User: The target is Cytochrome C biogenesis protein from Bacteroidota.

Target sequence: MKSFLALVLALACTSFVHAQLNPVKWSYKAVKVADGVYDLTFTAHIQDGWYVYSQYLSSDEGPIPTSFHFDENDLVVLEGKTEEAGHRHEGYDELFMMDIVKFSGEPTFTQRVQVKGNTTLRGYLEFMTCDNERCLPPSEVPFQFTLEK

Starting minibinder: NEDLERKIHRLRVRALRTTMKIIRAYRQYERAAGNRRARRELAREMRELIRQLAEILEELAEALEELAAQQ

A model of the two together, with the target as the first chain:
Amino acid sequence: MKSFLALVLALACTSFVHAQLNPVKWSYKAVKVADGVYDLTFTAHIQDGWYVYSQYLSSDEGPIPTSFHFDENDLVVLEGKTEEAGHRHEGYDELFMMDIVKFSGEPTFTQRVQVKGNTTLRGYLEFMTCDNERCLPPSEVPFQFTLEK
Amino acid sequence: NEDLERKIHRLRVRALRTTMKIIRAYRQYERAAGNRRARRELAREMRELIRQLAEILEELAEALEELAAQQ
């Protein structure tokens, strides 16, 4: 039993041999919208045929959702939830056999923050990407913003 | 048998999701260096996910054997 499990896990991990395949790249910037208020905008640059998934999926039985993780920082207050925009697909996904919200092209994810003093806000985002046939392992992208009151 | 083929597809999707959760839990485990409590909880989570995956794969193998017997 355990030998077969190890073999199957190794076979399931064969897609990791293609570590050079990187269909999603991210960029991010802080946009000052008022004194002490920024919009932190993350943009996914998604290769044609690939998708990333909404943060706000209705089921935890589907793909790993996109998520943004901010380090604790006493000088920064997150305001509201991270908003999604861009080329949004909502509907039945054949790979996951369920309704999914996913994005192609260059979606944006925007988190508003209030800043109480000059600081650097660090964190990471996590995402999963699939084309119509296969998925890559979930990946993490570190980020930081230098914010001024 | 179309019902059996749908069961097989559903099992493959469940195996995929479970495998991705294991990978995610392992990355969280790596990130939790220096936090023994968090690492123990993540290791336990991974063990449970591995057990679930083994069960799914056994069901899948059984379904594939049944499909082969019908052809």
């Amino acid at each position: 039993m355990k030998s077969f499990l190890a073999l199957v896990l190794a076979l399931a991990c064969t897609s990791f041999v293609h570590a050079q395949l990187n269909p999603v790249k991210w960029s991010y910037k802080a946009v000052k919208v008022a004194d002490g208020v920024y919009d932190l905008t993350f943009t996914a640059h998604i290769q044609d045929g690939w998708y990333v998934y909404s943060q706000y999926l209705s089921s935890d039985e589907g793909p790993i959702p996109t998520s943004f993780h901010f380090d604790e920082n006493d000088l920064v207050v997150l305001e509201g939830k991270t908003e999604e925009a861009g080329h949004r697909h909502e509907g039945y996904d054949e790979l996951f056999m369920m309704d999914i919200v996913k994005f192609s092209g260059e979606p944006t994810f925007t988190q508003r923050v209030q800043v109480k003093g000059n600081t650097t806000l660090r964190g990471y985002l996590e995402f999963m990407t699939c084309d119509n046939e296969r998925c890559l392992p979930p990946s993490e992208v570190p980020f930081q913003f230098t914010l001024e009151k | 048998n179309e019902d059996l083929e749908r069961k097989i597809h559903r099992l493959r999707v469940r195996a995929l999701r479970t495998t991705m959760k294991i990978i995610r839990a392992y990355r969280q485990y790596e990130r939790a260096a220096g936090n023994r409590r968090a690492r123990r909880e993540l290791a336990r989570e991974m063990r449970e996910l591995i057990r679930q995956l083994a069960e799914i794969l056994e069901e899948l193998a059984e379904a594939l054997e049944e499909l082969a017997a019908q052809q």

All structures and binding changes here are computational predictions, and none has been confirmed by experiment.

What happens when the binder's Ile50 is mutated to Val?

Reply: The mutation is predicted to be tolerated. Position 50, in helix 2, has no lasting target contact with either side chain. Binder Leu16 loses target Phe96 and binder Ile23 loses target Pro137, at no evident cost. The starting design stays the parent.

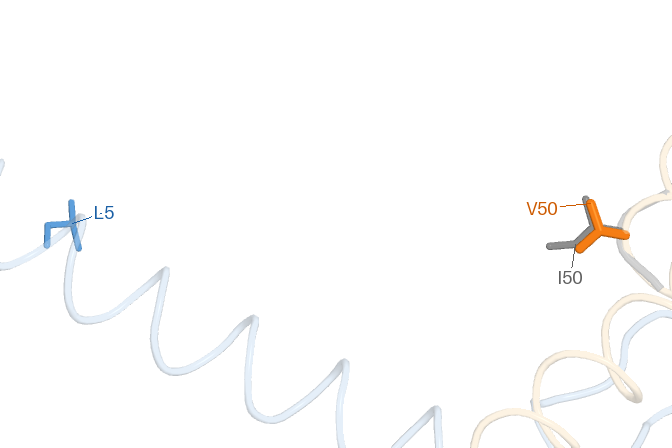
Ile50 to Val near target Leu5, with the old side chain in gray, the new one in orange and the target's residues in blue. Throughout, dashed lines are the polar contacts of just the one model drawn; only those that persist from model to model count as bonds in the text.

User: What about Leu53 to Lys with Glu58 to Thr?

Reply: This pair is also predicted to be tolerated, and the parent stays. Neither helix 2 position engages the target. Binder Arg6 gains target Met97 and binder His9 hydrogen-bonds to target Leu95's backbone, while packing on target Phe96 and Cys135 is lost.

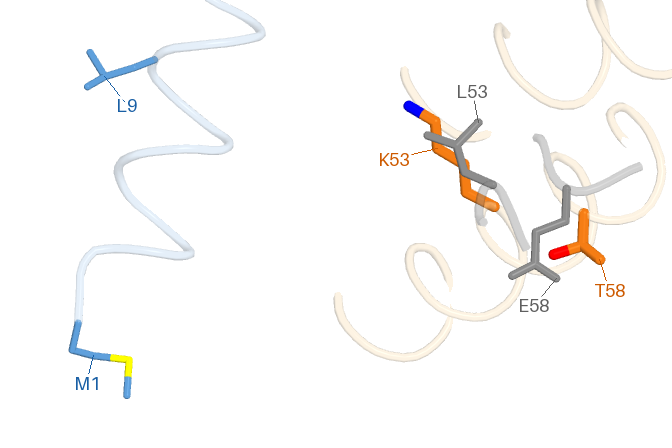
Leu53 to Lys and Glu58 to Thr, with target Met1 and Leu9.

User: And His9 to Tyr, Leu16 to Ala, Met20 to Tyr and Arg31 to Trp together?

Reply: They are predicted to be damaging and are dropped. In the parent, these helix 1 residues all meet the target: His9 at Met97, Leu16 at Phe96, Met20 at Ile64, Met128 and Cys135, and Arg31 at Tyr124 and, through a salt bridge, Glu140. The mutant has no reliable placement, and no single mutation can be blamed.

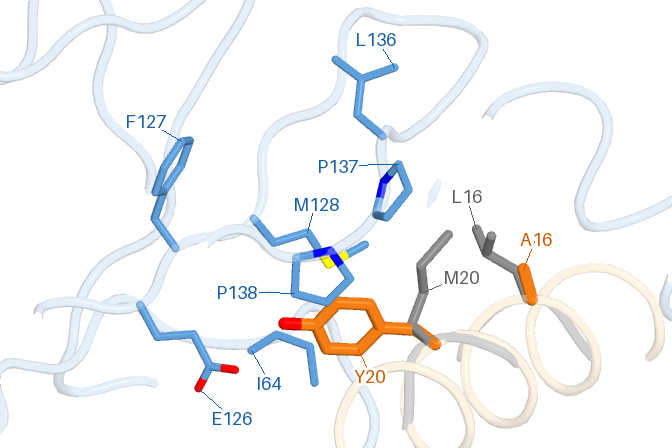
Met20 to Tyr and Leu16 to Ala overlaid on the parent's pose, with target Ile64, Glu126, Met128 and Pro138.

User: How does Arg27 to Leu fare?

Reply: It is predicted to stabilize the complex and becomes the parent. The helix 1 arginine hydrogen-bonds to target Pro138's backbone, whereas leucine packs against target Glu140. A compact nonpolar side chain may be cheaper to bury here than a flexible, charged one.

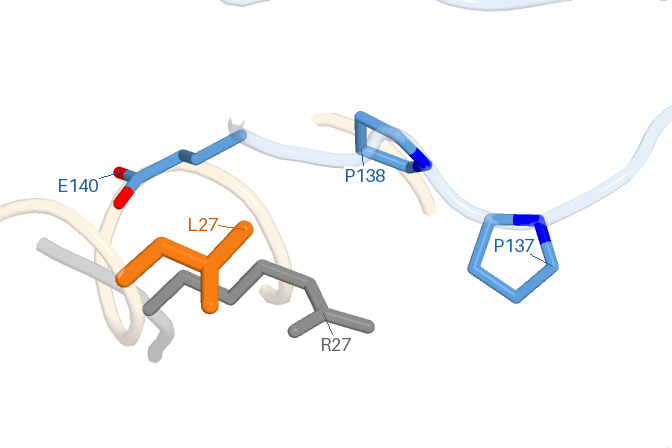
Arg27 to Leu, with target Pro137, Pro138 and Glu140.

User: What about Leu27 to Tyr with Arg31 to Met?

Reply: The prediction is strongly damaging, so the parent is kept. Leu27 rests on target Glu140, and Arg31 pairs with that glutamate and packs on target Tyr124. The mutant cannot be placed with confidence. Methionine cannot form the salt bridge and tyrosine may be too bulky, but their effects are not separated.

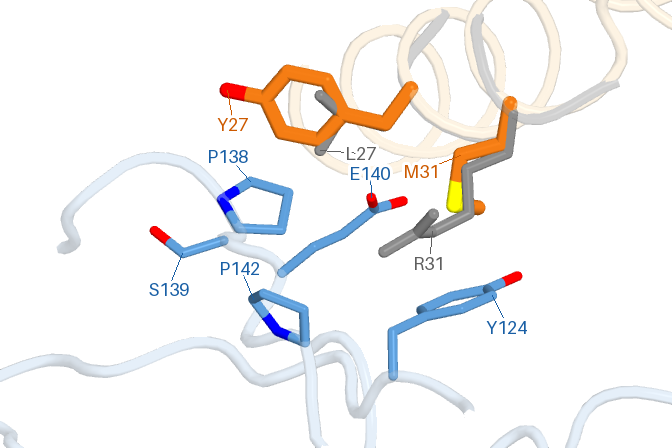
Arg31 to Met and Leu27 to Tyr overlaid on the parent's pose, with target Tyr124, Pro138 and Glu140.

User: What does His9 to Lys do?

Reply: It is predicted to be advantageous and is carried forward. Both side chains pack against target Met97, so the contacts do not explain the gain. Lysine's charge might suit the neighborhood of target Glu94, though no salt bridge appears.

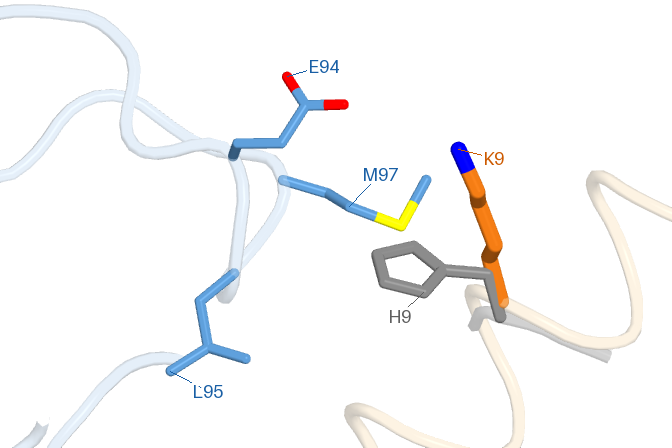
His9 to Lys, with target Glu94, Leu95 and Met97.

User: And Leu67 to Tyr?

Reply: Predicted binding is essentially unchanged, and the parent stays. This helix 2 position lies away from the target with either side chain.

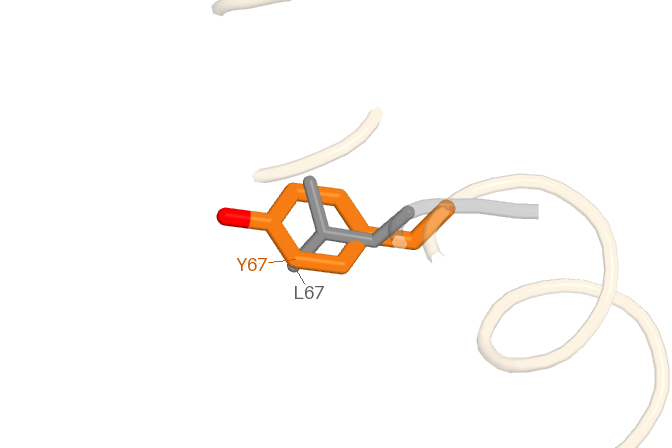
Leu67 to Tyr, with no target residue close enough to draw.

User: How about Arg17 to Tyr with Arg31 to Leu?

Reply: Together they are predicted to destabilize the complex severely, and are discarded. Arg17 packs on target Glu61 and hydrogen-bonds to its backbone, while Arg31 holds target Tyr124 and Glu140. No dependable binding arrangement emerges for the mutant. Removing positive charges that face an acidic surface is a plausible cause.

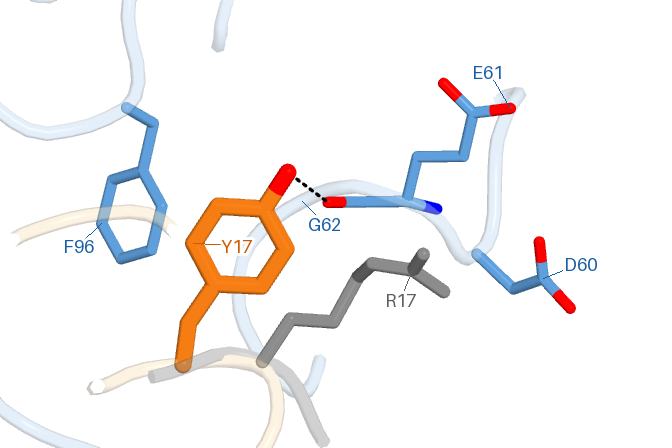
Arg17 to Tyr, with target Asp60, Glu61, Gly62 and Phe96.

User: What happens with Arg24 to Tyr alone?

Reply: This is predicted to be highly damaging and is not kept. Arg24, in helix 1, lies against target Ile64 and Glu126, and with tyrosine the binder's position becomes uncertain. A rigid, neutral ring probably cannot replace arginine's flexible reach and charge.

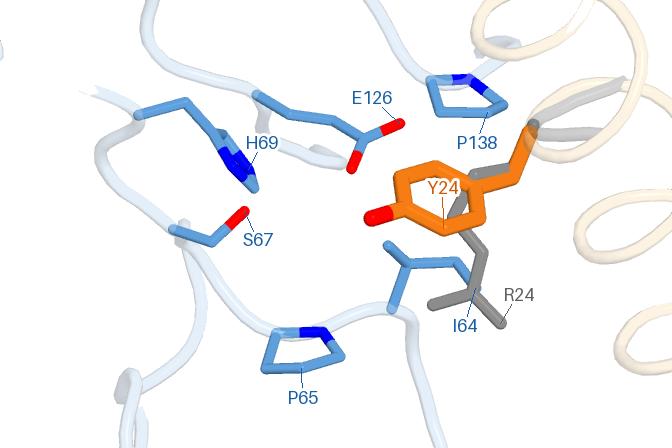
Arg24 to Tyr overlaid on the parent's pose, with target Ile64, Pro65 and Glu126.

User: What about Arg10 to Leu, Leu16 to Ile, Arg17 to Pro and Lys21 to Tyr?

Reply: The set is predicted to destabilize the complex, so the parent stands. Leu10 retains target Met97, Tyr21 packs more closely on target Asp60 and Ile64, and binder Leu27 gains target Pro138. However, Ile16 only grazes target Phe96 and Cys135, where leucine packs, and Pro17 touches target Glu61 and Gly62 without arginine's hydrogen bond. Proline may also strain helix 1.

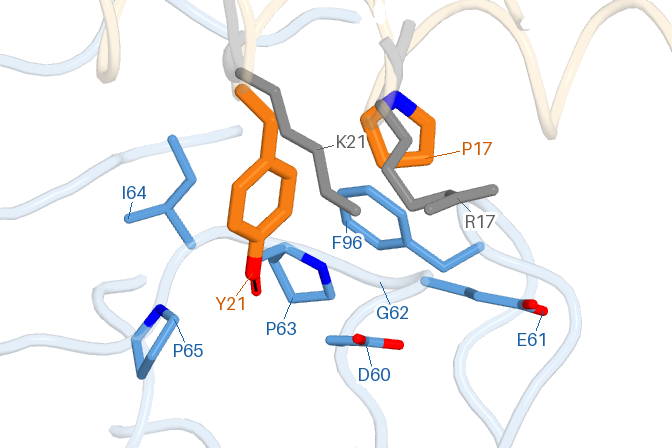
Arg17 to Pro and Lys21 to Tyr, with target Asp60, Glu61, Gly62 and Ile64.

User: And Arg10 to Leu, Lys21 to Arg, Glu30 to Lys and Gln52 to Glu?

Reply: This combination is predicted to be advantageous and becomes the parent. Lys21 only brushes the target, whereas Arg21 packs on target Ile64 and hydrogen-bonds to the backbones of Asp60 and Gly62, although binder Arg17 loses its bond to target Glu61. Leu10 stays on target Met97, and positions 30 and 52 make no lasting contact. Arginine's ability to donate to several carbonyls may help, but its share is not isolated.

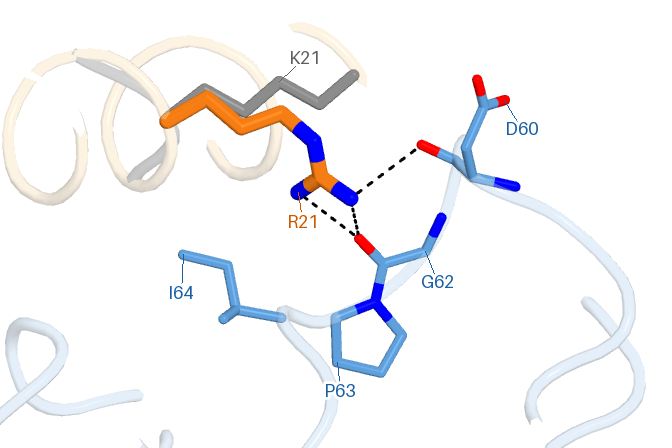
Lys21 to Arg with the old binder overlaid on the new pose, showing target Asp60, Gly62, Pro63 and Ile64.

User: What comes of Gln28 to Ala with Leu64 to Glu?

Reply: The pair is predicted to stabilize the complex greatly and is adopted. Gln28 in helix 1 only skims target Glu126 and Glu140, and neither Ala28 nor Glu64, in helix 2, holds the target. The binder shifts, however: its Leu16 gains target Leu95 and loses Cys135, and its Arg17 hydrogen-bonds to the backbones of target Phe96 and Met97. Binder Lys9 and Val13 loosen from target Met97 and Phe96, respectively. The benefit seems indirect, and the contacts do not reveal which mutation drives it.

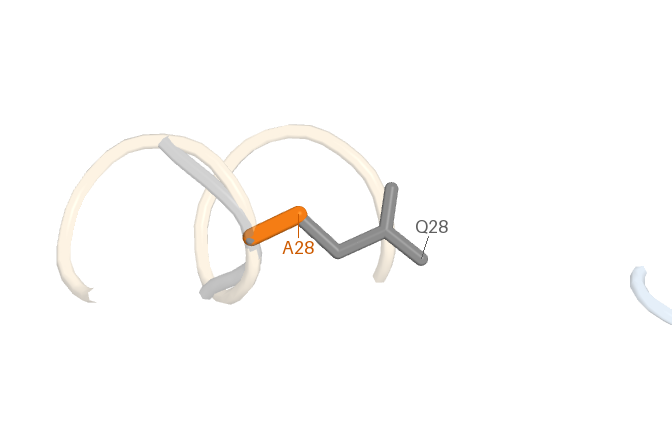
Gln28 to Ala with the old binder overlaid on the new pose, and no target residue close enough to draw.

User: How about Glu5 to Arg, Leu16 to Trp, Arg21 to Lys and Leu27 to Arg?

Reply: They are predicted to be very damaging and are left behind. Position 5 stays out of contact. Trp16 keeps target Phe96 but trades Leu95 for Met128 and Cys135, Lys21 lets go of target Asp60 and Glu61, and Arg27 leaves target Glu126 for Pro138 and Glu140. The binder moves, and its Arg17 loses target Met97 and Met98, so the new contacts may come at the expense of a better overall fit.

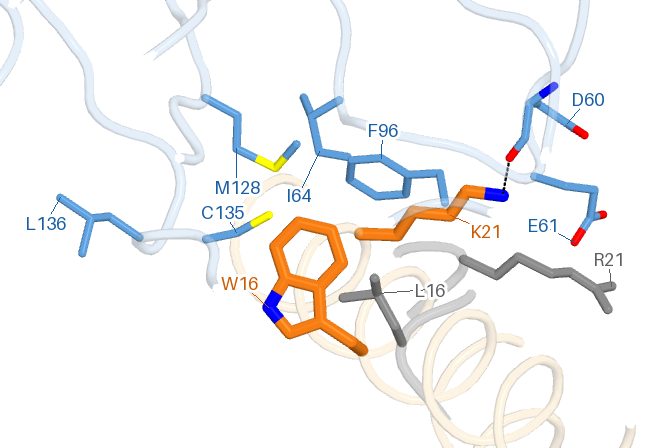
Leu16 to Trp and Arg21 to Lys, with target Asp60, Glu61, Phe96, Met128 and Cys135.

User: What does Arg24 to Tyr do in this parent?

Reply: Again it is predicted to destabilize the complex sharply, and Arg24 stays. The arginine now hydrogen-bonds to the backbones of target Ser59, Asp60, Gly62 and Pro63. Tyrosine packs more broadly on this loop but keeps only the bonds to Ser59 and Pro63. Binder Lys9 gains a salt bridge to target Glu94, while binder Met20 and Arg31 lose some packing. A hydroxyl apparently cannot stand in for a charged group with several hydrogen-bond donors.

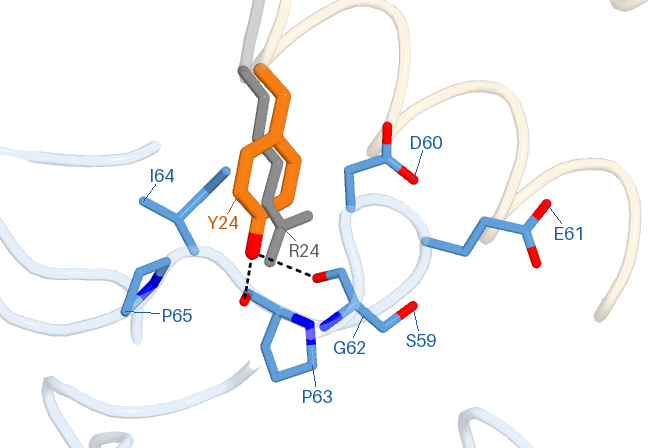
Arg24 to Tyr, with the target loop from Ser59 to Pro65.

User: And Arg17 to Glu with Arg24 to Gln?

Reply: A large destabilization is predicted, so neither is kept. Arg17's bonds to target Phe96 and Met97 vanish along with Arg24's hold on the Ser59 loop, and the binder sits differently. Glutamate cannot donate to backbone carbonyls and may be repelled by target Glu61, while glutamine is shorter than arginine and uncharged.

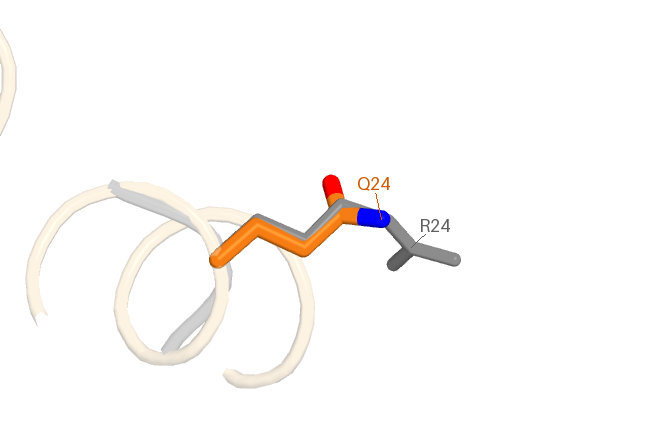
Arg24 to Gln with the old binder overlaid on the new pose, and no target residue close enough to draw.

User: What about Arg24 to Tyr with Arg31 to His?

Reply: This mutant is predicted to be severely damaging, and the parent remains. Tyr24 again loses the bonds to target Asp60 and Gly62. Arg31 hydrogen-bonds to target His69 and pairs with Glu126, whereas histidine scarcely reaches target Tyr124 and Glu126. Since Tyr24 alone is very costly, histidine's contribution is unclear.

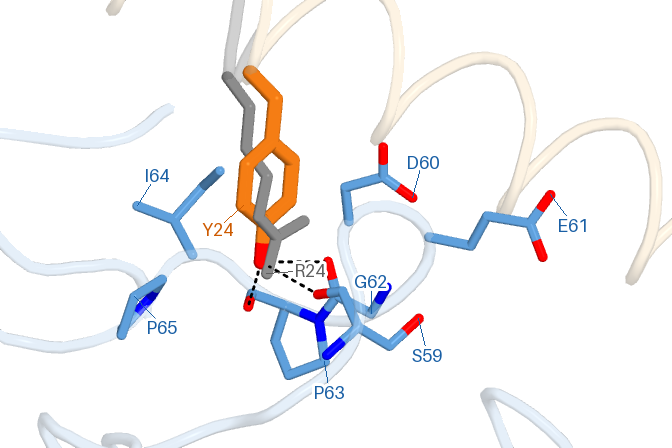
Arg24 to Tyr, with target Ser59, Asp60, Gly62 and Pro63.

User: How do Met20 to Ile, Arg21 to Lys, Arg24 to His and Arg31 to Asn fare?

Reply: They are predicted to destabilize the complex heavily and are dropped. The parent's Met20 nestles among target Glu61 to Ile64, Phe96, Met128 and Cys135, and the arginines hold the target's Asp60 loop, His69 and Glu126. The mutant has no trustworthy placement. Branched isoleucine may fit that hollow poorly, but the lost arginines could equally be responsible.

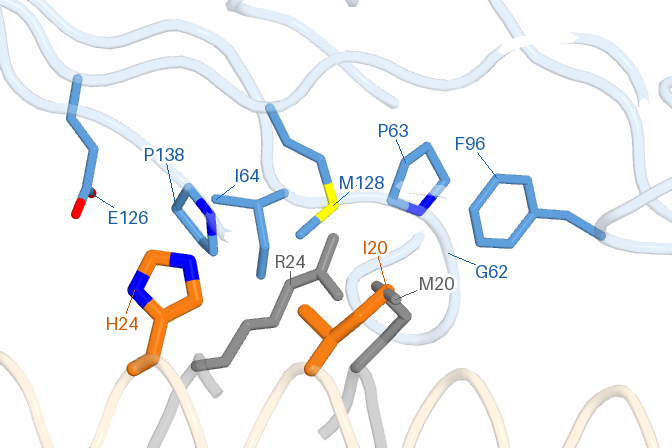
Met20 to Ile and Arg24 to His, with target Ile64, Phe96, Glu126 and Met128.

User: And Lys9 to Thr, Leu10 to Glu, Arg17 to Gln and Ile23 to Gly?

Reply: These are predicted to be strongly damaging, leaving the parent in place. Thr9 gives up a faint contact, and Glu10 loses target Met97. Gln17 keeps target Glu61 but not the backbone bonds to Phe96 and Met97, and Gly23 loses most of isoleucine's packing on target Ile64 and Pro138. Binder Leu27 moves onto those residues, apparently without making up the loss.

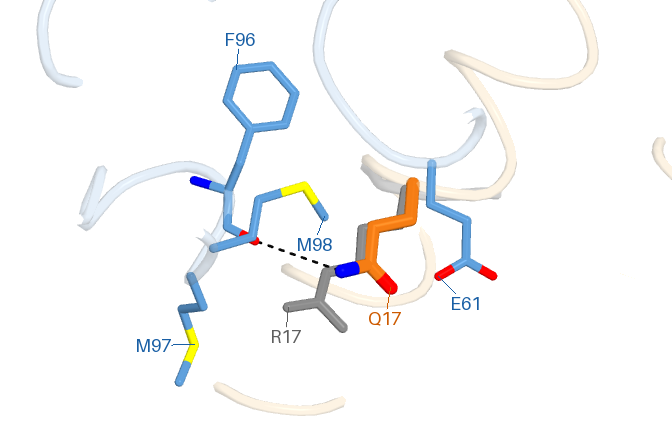
Arg17 to Gln, with target Glu61, Phe96, Met97 and Met98.

User: Which design is best overall?

Reply: It is the parent carrying His9 to Lys, Arg10 to Leu, Lys21 to Arg, Arg27 to Leu, Gln28 to Ala, Glu30 to Lys, Gln52 to Glu and Leu64 to Glu. It is predicted to bind far better than the starting design, with a confidently modelled interface.

Final sequence: NEDLERKIKLLRVRALRTTMRIIRAYLAYKRAAGNRRARRELAREMRELIRELAEILEELAEAEEELAAQQ

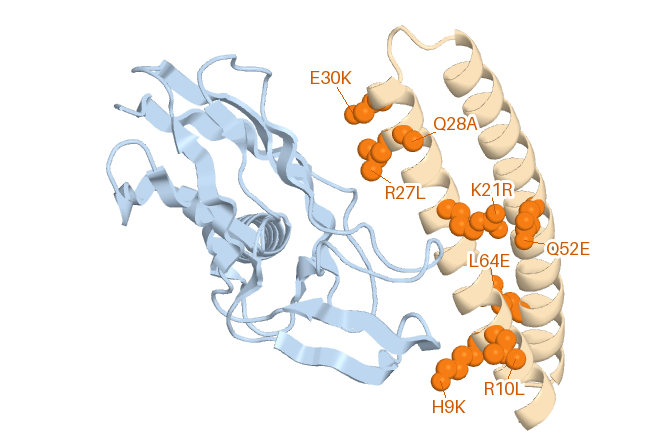
The final complex, with the target in pale blue, the binder in pale orange and side chains that differ from the start as orange spheres.

User: What does this target want from a binder?

Reply: The predictions favor a helix that combines nonpolar packing with long, positive side chains. Binder Met20 fills the hollow around target Ile64, Phe96 and Met128. Beside it, binder Leu16 covers target Leu95 and Phe96, Ile23 covers Ile64 and Pro138, and Leu10 and Val13 cover Met97. Leucine is preferred to arginine at binder position 27, and lysine to histidine at 9.

Arginine at binder position 24, bonded to the backbone of the target's Ser59 loop, is the best-supported requirement. Binder Arg17 holds the target backbone at Phe96 and Met97, Arg21 lies on Asp60 and Glu61, and Lys30 and Arg31 pair with Glu140 and Glu126, respectively, though these positions change only alongside others. Helix 2 tolerates several mutations, and Ala28 with Glu64 is favored despite making no steady contact.

The predictions disfavor tyrosine at 24, as well as combinations that remove Arg17 or Arg31, replace Leu16 or Met20, or put proline or glycine into the binding helix.